# A nanobody against FAD assembly factor SdhE

The target was FAD assembly factor SdhE from Deferribacterales: MQNDPRYKKTIFLCARRAMLENELVLKKFALEYVPKHYSLDDLDDFNLFLEKIYDNDLYEVVMGLKPAESFADKYNIRFLKDIEQYASDARKLGRKLIEIYEDER

The starting nanobody, numbered sequentially along its chain, was: QVQLQESGGGLVQAGGSLRLSCAASGRTFGIFAMGWFRQAPGKEREFVTAINLIFGFTNYADSVKGRFTISRDNAKNTAYLQMNSLKPEDTAVYYCAGGRTLSSIRSDDGVYWGQGTQVTVSS

Every structure and binding effect described here was predicted by computation, and none was measured.

## CDR2 and the target's M63

Round 1 tried I54V in the binder's CDR2, where isoleucine packed against the target's M63 and R91. With I54V present, the binder's predicted hold stayed about the same, so the starting design remained the incumbent, the best design so far. The pose shifted, but valine reached both residues, suggesting that isoleucine's extra carbon was dispensable.

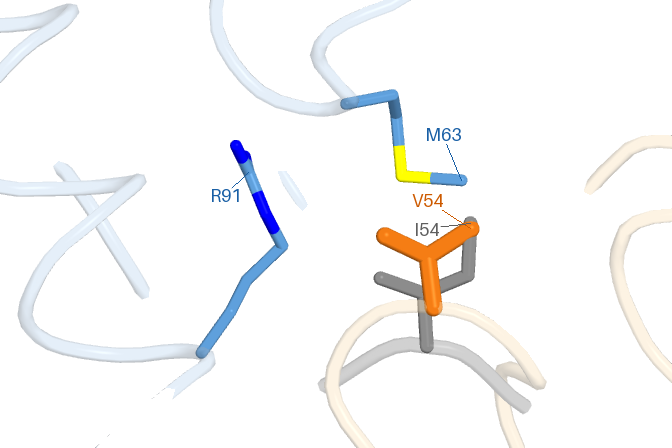
I54V beside the target's M63 and R91, with the old side chain gray, the new one orange and target residues blue. Throughout, dashed lines are the polar contacts of just the one model drawn; the discussion ignores those that don't recur across predictions.

Round 2 replaced the same isoleucine with its isomer, I54L. This variant's computed affinity was roughly level with the incumbent's, and it was not kept. Leucine touched the target's M63 but not R91, so that second contact probably counted for little at this position.

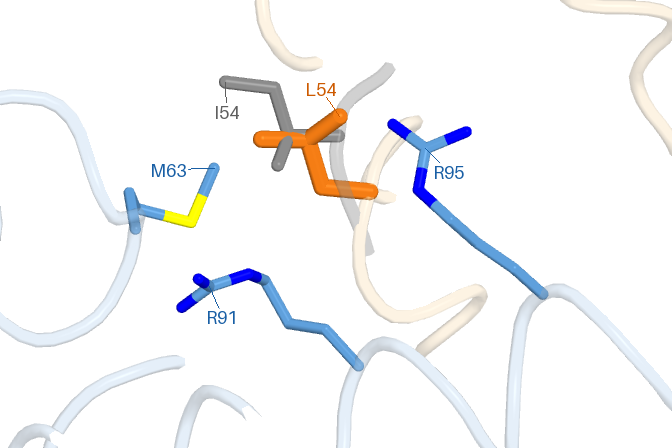
I54L with the target's M63, R91 and R95.

Round 3 tested F55S, removing a ring that lay against the target's V25, V62, M63, A87, A90 and R91. The predicted verdict was reduced binding, and the mutation was dropped. No reliable pose emerged, but serine is small and polar and probably could not cover this largely nonpolar patch.

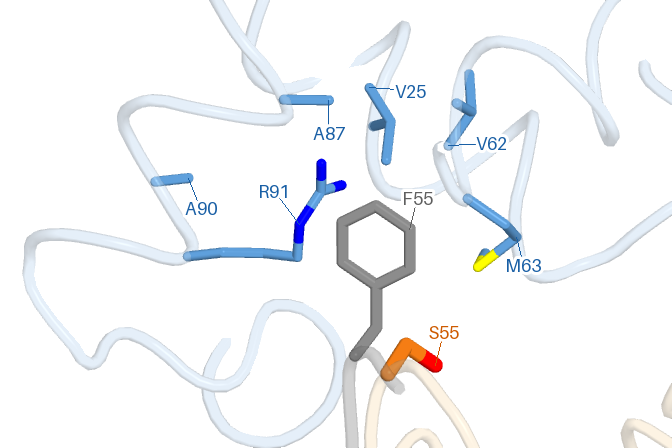
F55S with the target's V25, V62, M63, A87, A90 and R91.

Round 4 combined I54N/L102V. I54 rested on the target's M63 and R91, while L102, in CDR3, packed on the target's L20 and E21 and hydrogen-bonded to E21 through its own backbone. The pair underperformed the incumbent in the prediction and was discarded. The binder could not be placed with confidence, and either the polar asparagine or the shorter valine could have been responsible.

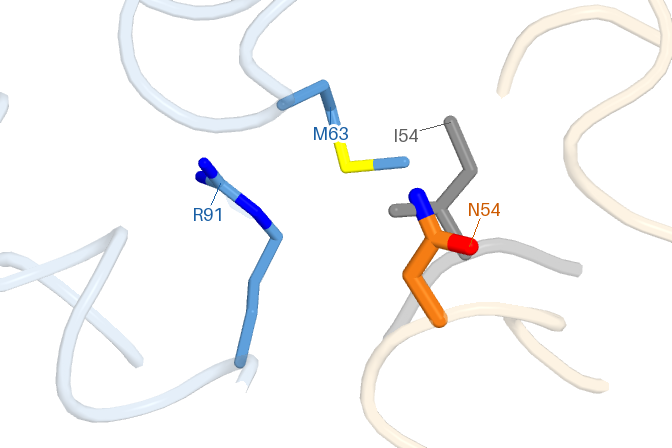
The I54N mutation with the target's M63 and R91.

## CDR1 and CDR3 around the target's M63 and Y59

Round 5 tried F32Y/I54V. F32, in CDR1, contacted the target's M63 and L65, and I54 its M63 and R91. This binder was expected to bind more avidly and became the incumbent. Both new residues kept their predecessors' partners, while the pose moved and the binder's F55 lost the target's A90. Since I54V alone had been neutral, the tyrosine probably supplied the gain, alone or together with valine, though no new contact explained it.

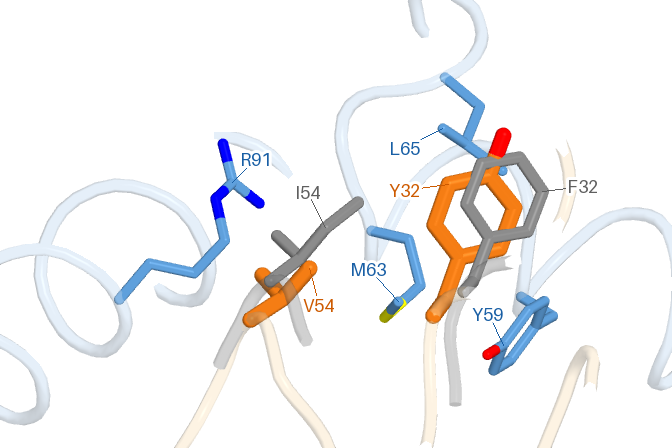
F32Y/I54V with the target's Y59, M63, L65 and R91.

Round 6 made T101S in CDR3, where threonine leaned on the target's Y59. With serine there, the modelled hold tightened, and the mutation joined the incumbent. Serine still met that tyrosine, in an adjusted pose. Losing a methyl group may have let the loop settle more comfortably against the target.

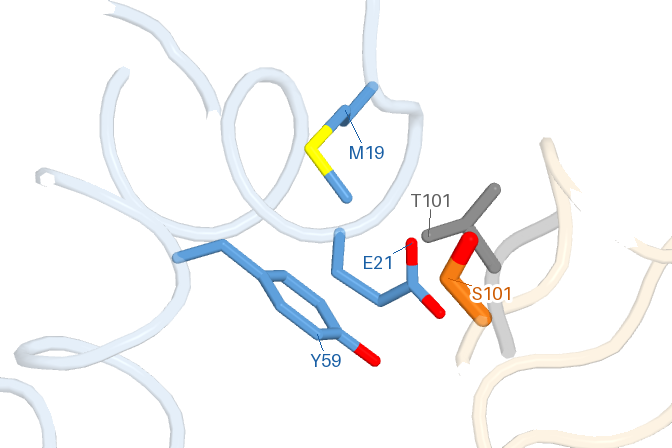
T101S with the target's M19, E21 and Y59.

## CDR2 and the target's E21 and I98

Round 7 paired G56I/L102N. G56 only grazed the target's I98, whereas L102 lay against its L20 and E21, with the backbone bond to E21. Predicted affinity sank far below the incumbent's, and neither mutation was kept. There was no dependable pose to inspect. Isoleucine may have strained a loop that relied on glycine's flexibility, or asparagine may have been a poor partner for the target's L20.

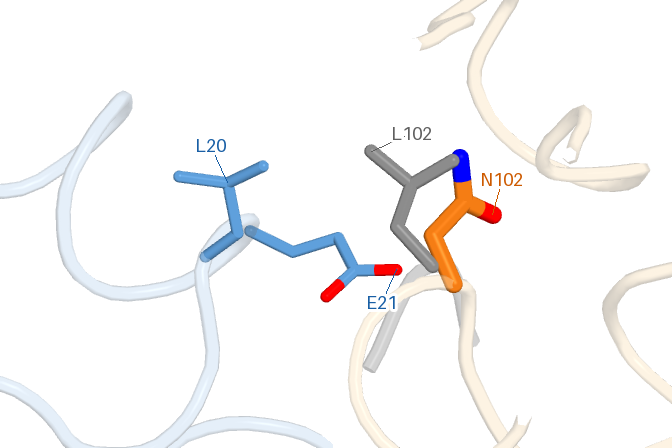
The L102N mutation with the target's L20 and E21.

Round 8 introduced N52D/T58H. N52 hydrogen-bonded to the target's E21 and packed against E21 and M63, while T58 had no consistent partner. The computed verdict was greatly reduced binding, so the incumbent stood. No trustworthy pose was found. Aspartate would replace a hydrogen-bond donor with a negative charge beside a glutamate, a plausible cause, although a contribution from T58H could not be excluded.

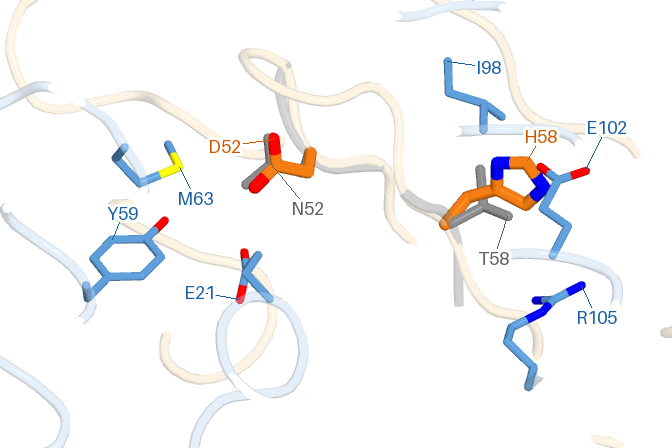
N52D/T58H laid onto the earlier design's pose, with the target's E21, Y59, M63, I98, E102 and R105.

Round 9 tested G56L alone, at the glycine that brushed the target's I98. The variant was predicted to underperform the incumbent and was set aside. Leucine did pack against that isoleucine, so an added contact was no guarantee of a gain. Glycine allows backbone angles that other residues resist, and the loop may have needed them.

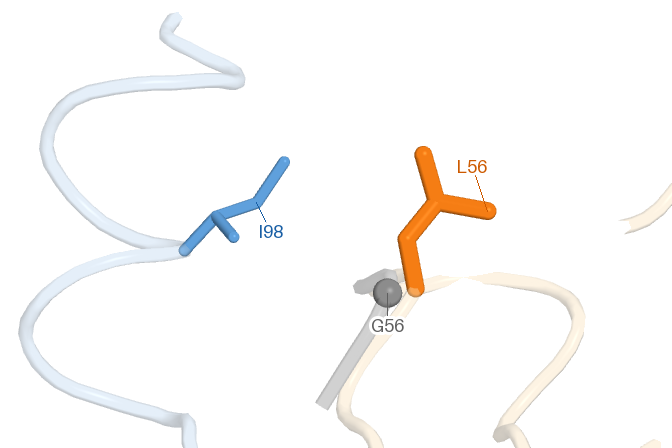
G56L with the target's I98.

## The patch around the target's V62 and M63

Round 10 tried F55L, where the ring now contacted the target's V25, V62, M63 and R91. The leucine version was expected to bind more avidly and took over as incumbent. In a shifted pose, L55 exchanged the target's V25 for E21 and kept the other partners, and the binder's N52 gained a hydrogen bond to the target's Y59. A smaller but still hydrophobic side chain may have let CDR2 seat better.

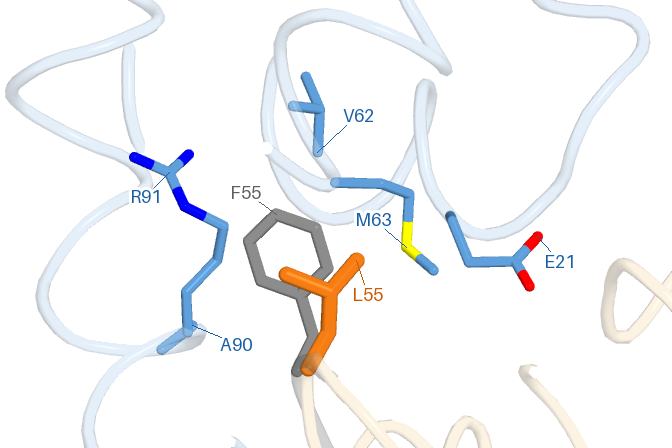
F55L with the target's E21, V62, M63, A90 and R91, the old binder laid onto the new pose.

Round 11 combined Y32K/R100H. Y32 covered the target's M63 and L65. R100, in CDR3, packed on the target's Y59, hydrogen-bonded to it through the binder's backbone, and formed a salt bridge with the target's E60. With both mutations present, the predicted hold loosened, and they were dropped. The pose changed, K32 lost L65, and H100 kept the Y59 contacts but not the salt bridge. Either loss might have mattered.

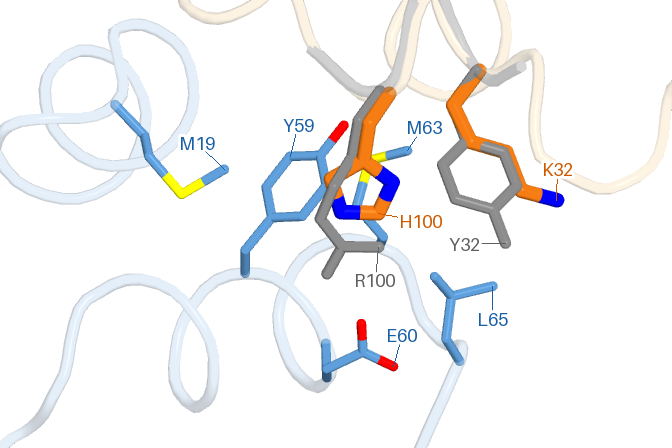
Y32K/R100H with the target's M19, Y59, E60, M63 and L65, the old binder laid onto the new pose.

## Along the target's L20 and E21

Round 12 made L102Y, replacing the leucine that sat against the target's L20 and E21. Modelled affinity fell below the incumbent's, so leucine stayed. Tyrosine retained the L20 contact and the backbone bond to E21, but no longer packed on E21, and the binder moved. A flat, bulky ring probably fitted this site less well.

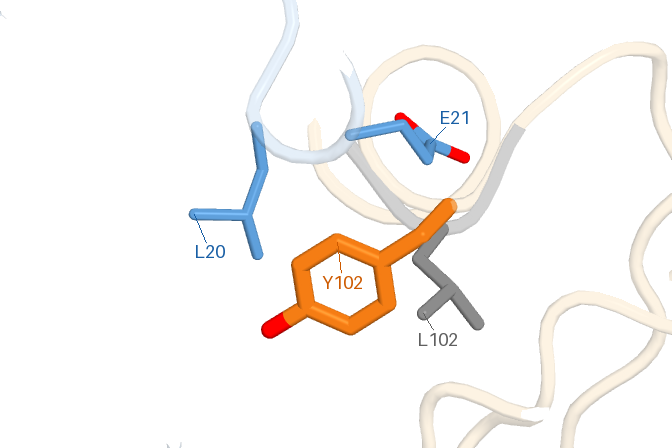
L102Y with the target's L20 and E21, the old binder laid onto the new pose.

Round 13 tested S101I, at the serine touching the target's Y59. The predicted verdict was much weaker binding, and serine was retained. Isoleucine reached the target's M19 and E21 as well as Y59, but the pose shifted and the binder's N52 lost its hydrogen bond to Y59. With serine ahead of threonine and far ahead of isoleucine, the site appeared to have little room for a branched side chain.

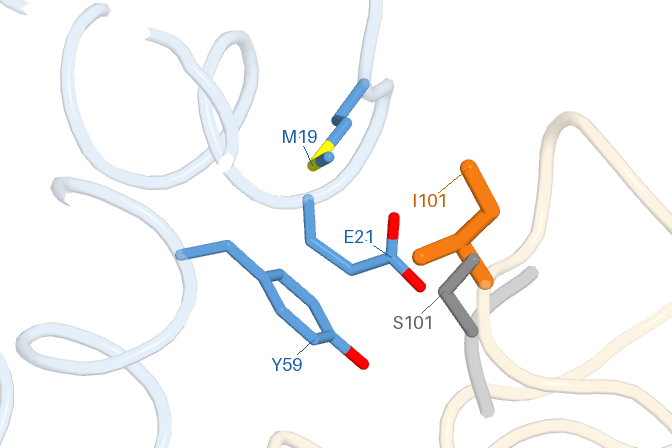
S101I with the target's M19, E21 and Y59.

Round 14 tried F57Y in CDR2, where the ring packed on the target's E21, L24 and V25. In the prediction it performed about like the incumbent, which stayed unchanged. Tyrosine met the same residues despite some movement of the binder, suggesting that the ring did the work and the hydroxyl was simply tolerated.

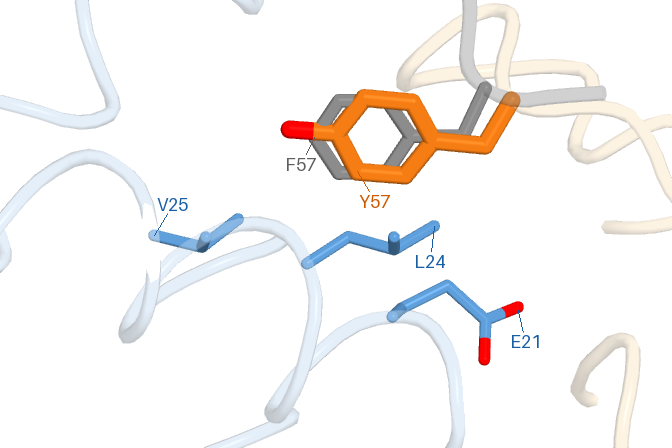
F57Y with the target's E21, L24 and V25.

Round 15 introduced L102W, again at the leucine beside the target's L20 and E21. This binder was expected to bind far less avidly than the incumbent and was rejected. Like tyrosine, tryptophan shifted the pose and lost the packing on E21 while keeping L20 and the backbone bond. The larger ring carried the larger penalty, consistent with limited space.

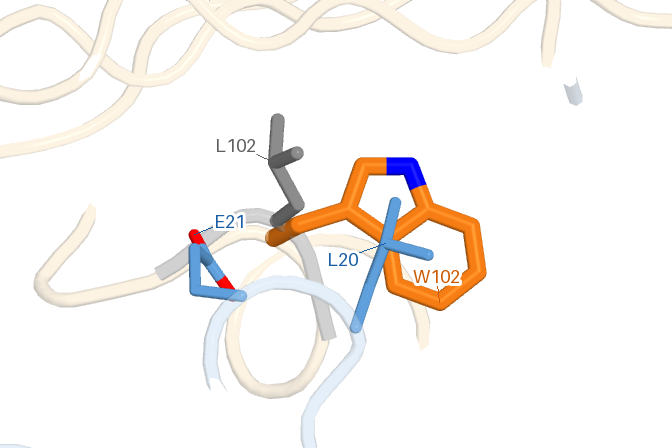
L102W with the target's L20 and E21, the old binder laid onto the new pose.

## CDR2 and CDR3 on either side of the target's E21

Round 16 made L55T, changing the leucine that contacted the target's E21, V62, M63 and R91. With threonine in place, the computed hold loosened sharply, and the mutation was discarded. In an altered pose, T55 only skimmed E21 and M63. Together with the serine result, this suggested that the patch needed a sizeable hydrophobic side chain.

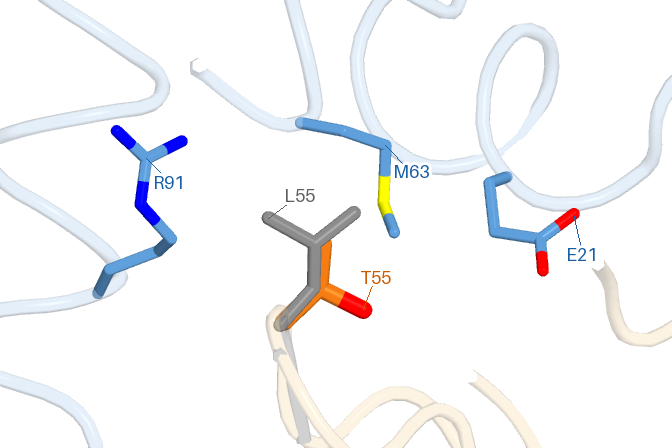
L55T with the target's E21, M63 and R91, the old binder laid onto the new pose.

Round 17 tested S103T in CDR3, where serine hydrogen-bonded to the backbone of the target's L20. Predicted affinity rose above the incumbent's, and the mutation was carried forward. Threonine made the same bond in a shifted pose. The contacts did not explain the gain, though branching may have helped hold the hydroxyl in position.

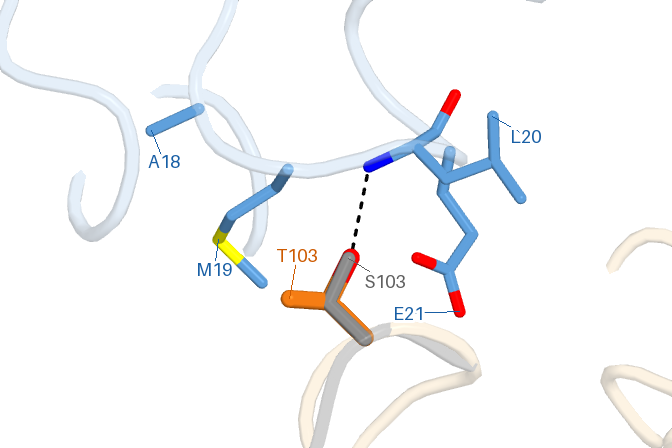
S103T with the target's A18, M19, L20 and E21, the old binder laid onto the new pose.

Round 18 paired N59W/L102K. The binder's N59, in CDR2, touched the target's L20, and L102 packed on its L20 and E21. The modelled verdict was greatly reduced binding, and the incumbent stood. The pose moved, and W59 spread across the target's L20, E21 and L24. K102 kept L20 and its backbone bond to E21 and added a hydrogen bond to the backbone of the target's R105, but lost the packing on E21. Crowding by tryptophan or the loss of leucine could each have outweighed the new contacts.

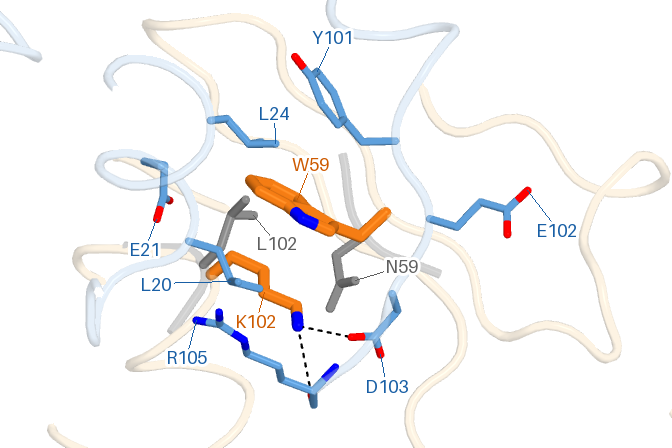
N59W/L102K with the target's L20, E21, L24, Y101, E102, D103 and R105.

## What the target wants from a binder

The best design overall carried F32Y/I54V/F55L/T101S/S103T. It was predicted to bind far better than the starting nanobody, with moderate confidence in the modelled interface.

Its sequence was: QVQLQESGGGLVQAGGSLRLSCAASGRTFGIYAMGWFRQAPGKEREFVTAINLVLGFTNYADSVKGRFTISRDNAKNTAYLQMNSLKPEDTAVYYCAGGRSLTSIRSDDGVYWGQGTQVTVSS

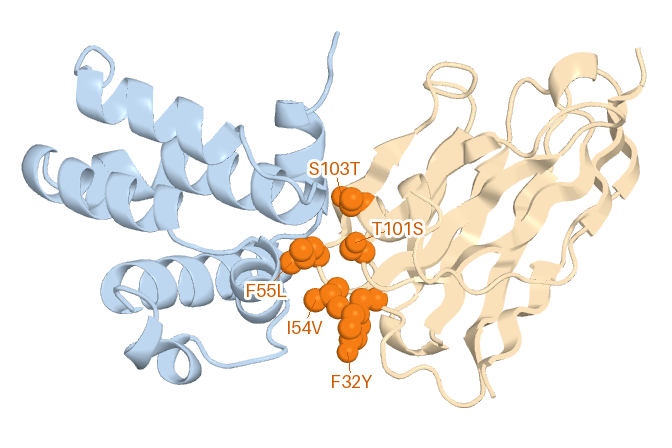
The whole final complex, with the target pale blue, the binder pale orange and the side chains that differ from the start as orange spheres.

The predictions favored hydrophobic cover for the target's V62, M63 and L65. At binder position 55, leucine did better than phenylalanine, while small polar residues did poorly. Position 54 accepted valine, isoleucine or leucine, and tyrosine was the likely preference at 32. Nearby, either phenylalanine or tyrosine at binder position 57 covered the target's E21, L24 and V25.

Around the target's L20, E21 and Y59, the predictions favored modest size and preserved hydrogen bonds: leucine at binder position 102, serine at 101, and threonine at 103 to meet the target's backbone. The binder's N52 bonded to the target's E21 and Y59, and its R100 paired with the target's E60. Both looked worth keeping, although each was replaced only alongside another mutation.

The predictions argued against aromatic rings at binder position 102, a large branched residue at 101, giving up the glycine at 56 and, less certainly, a negative charge at 52. Several variants that added contacts fared worse, and the favored changes were all conservative ones that appeared to refine the existing fit.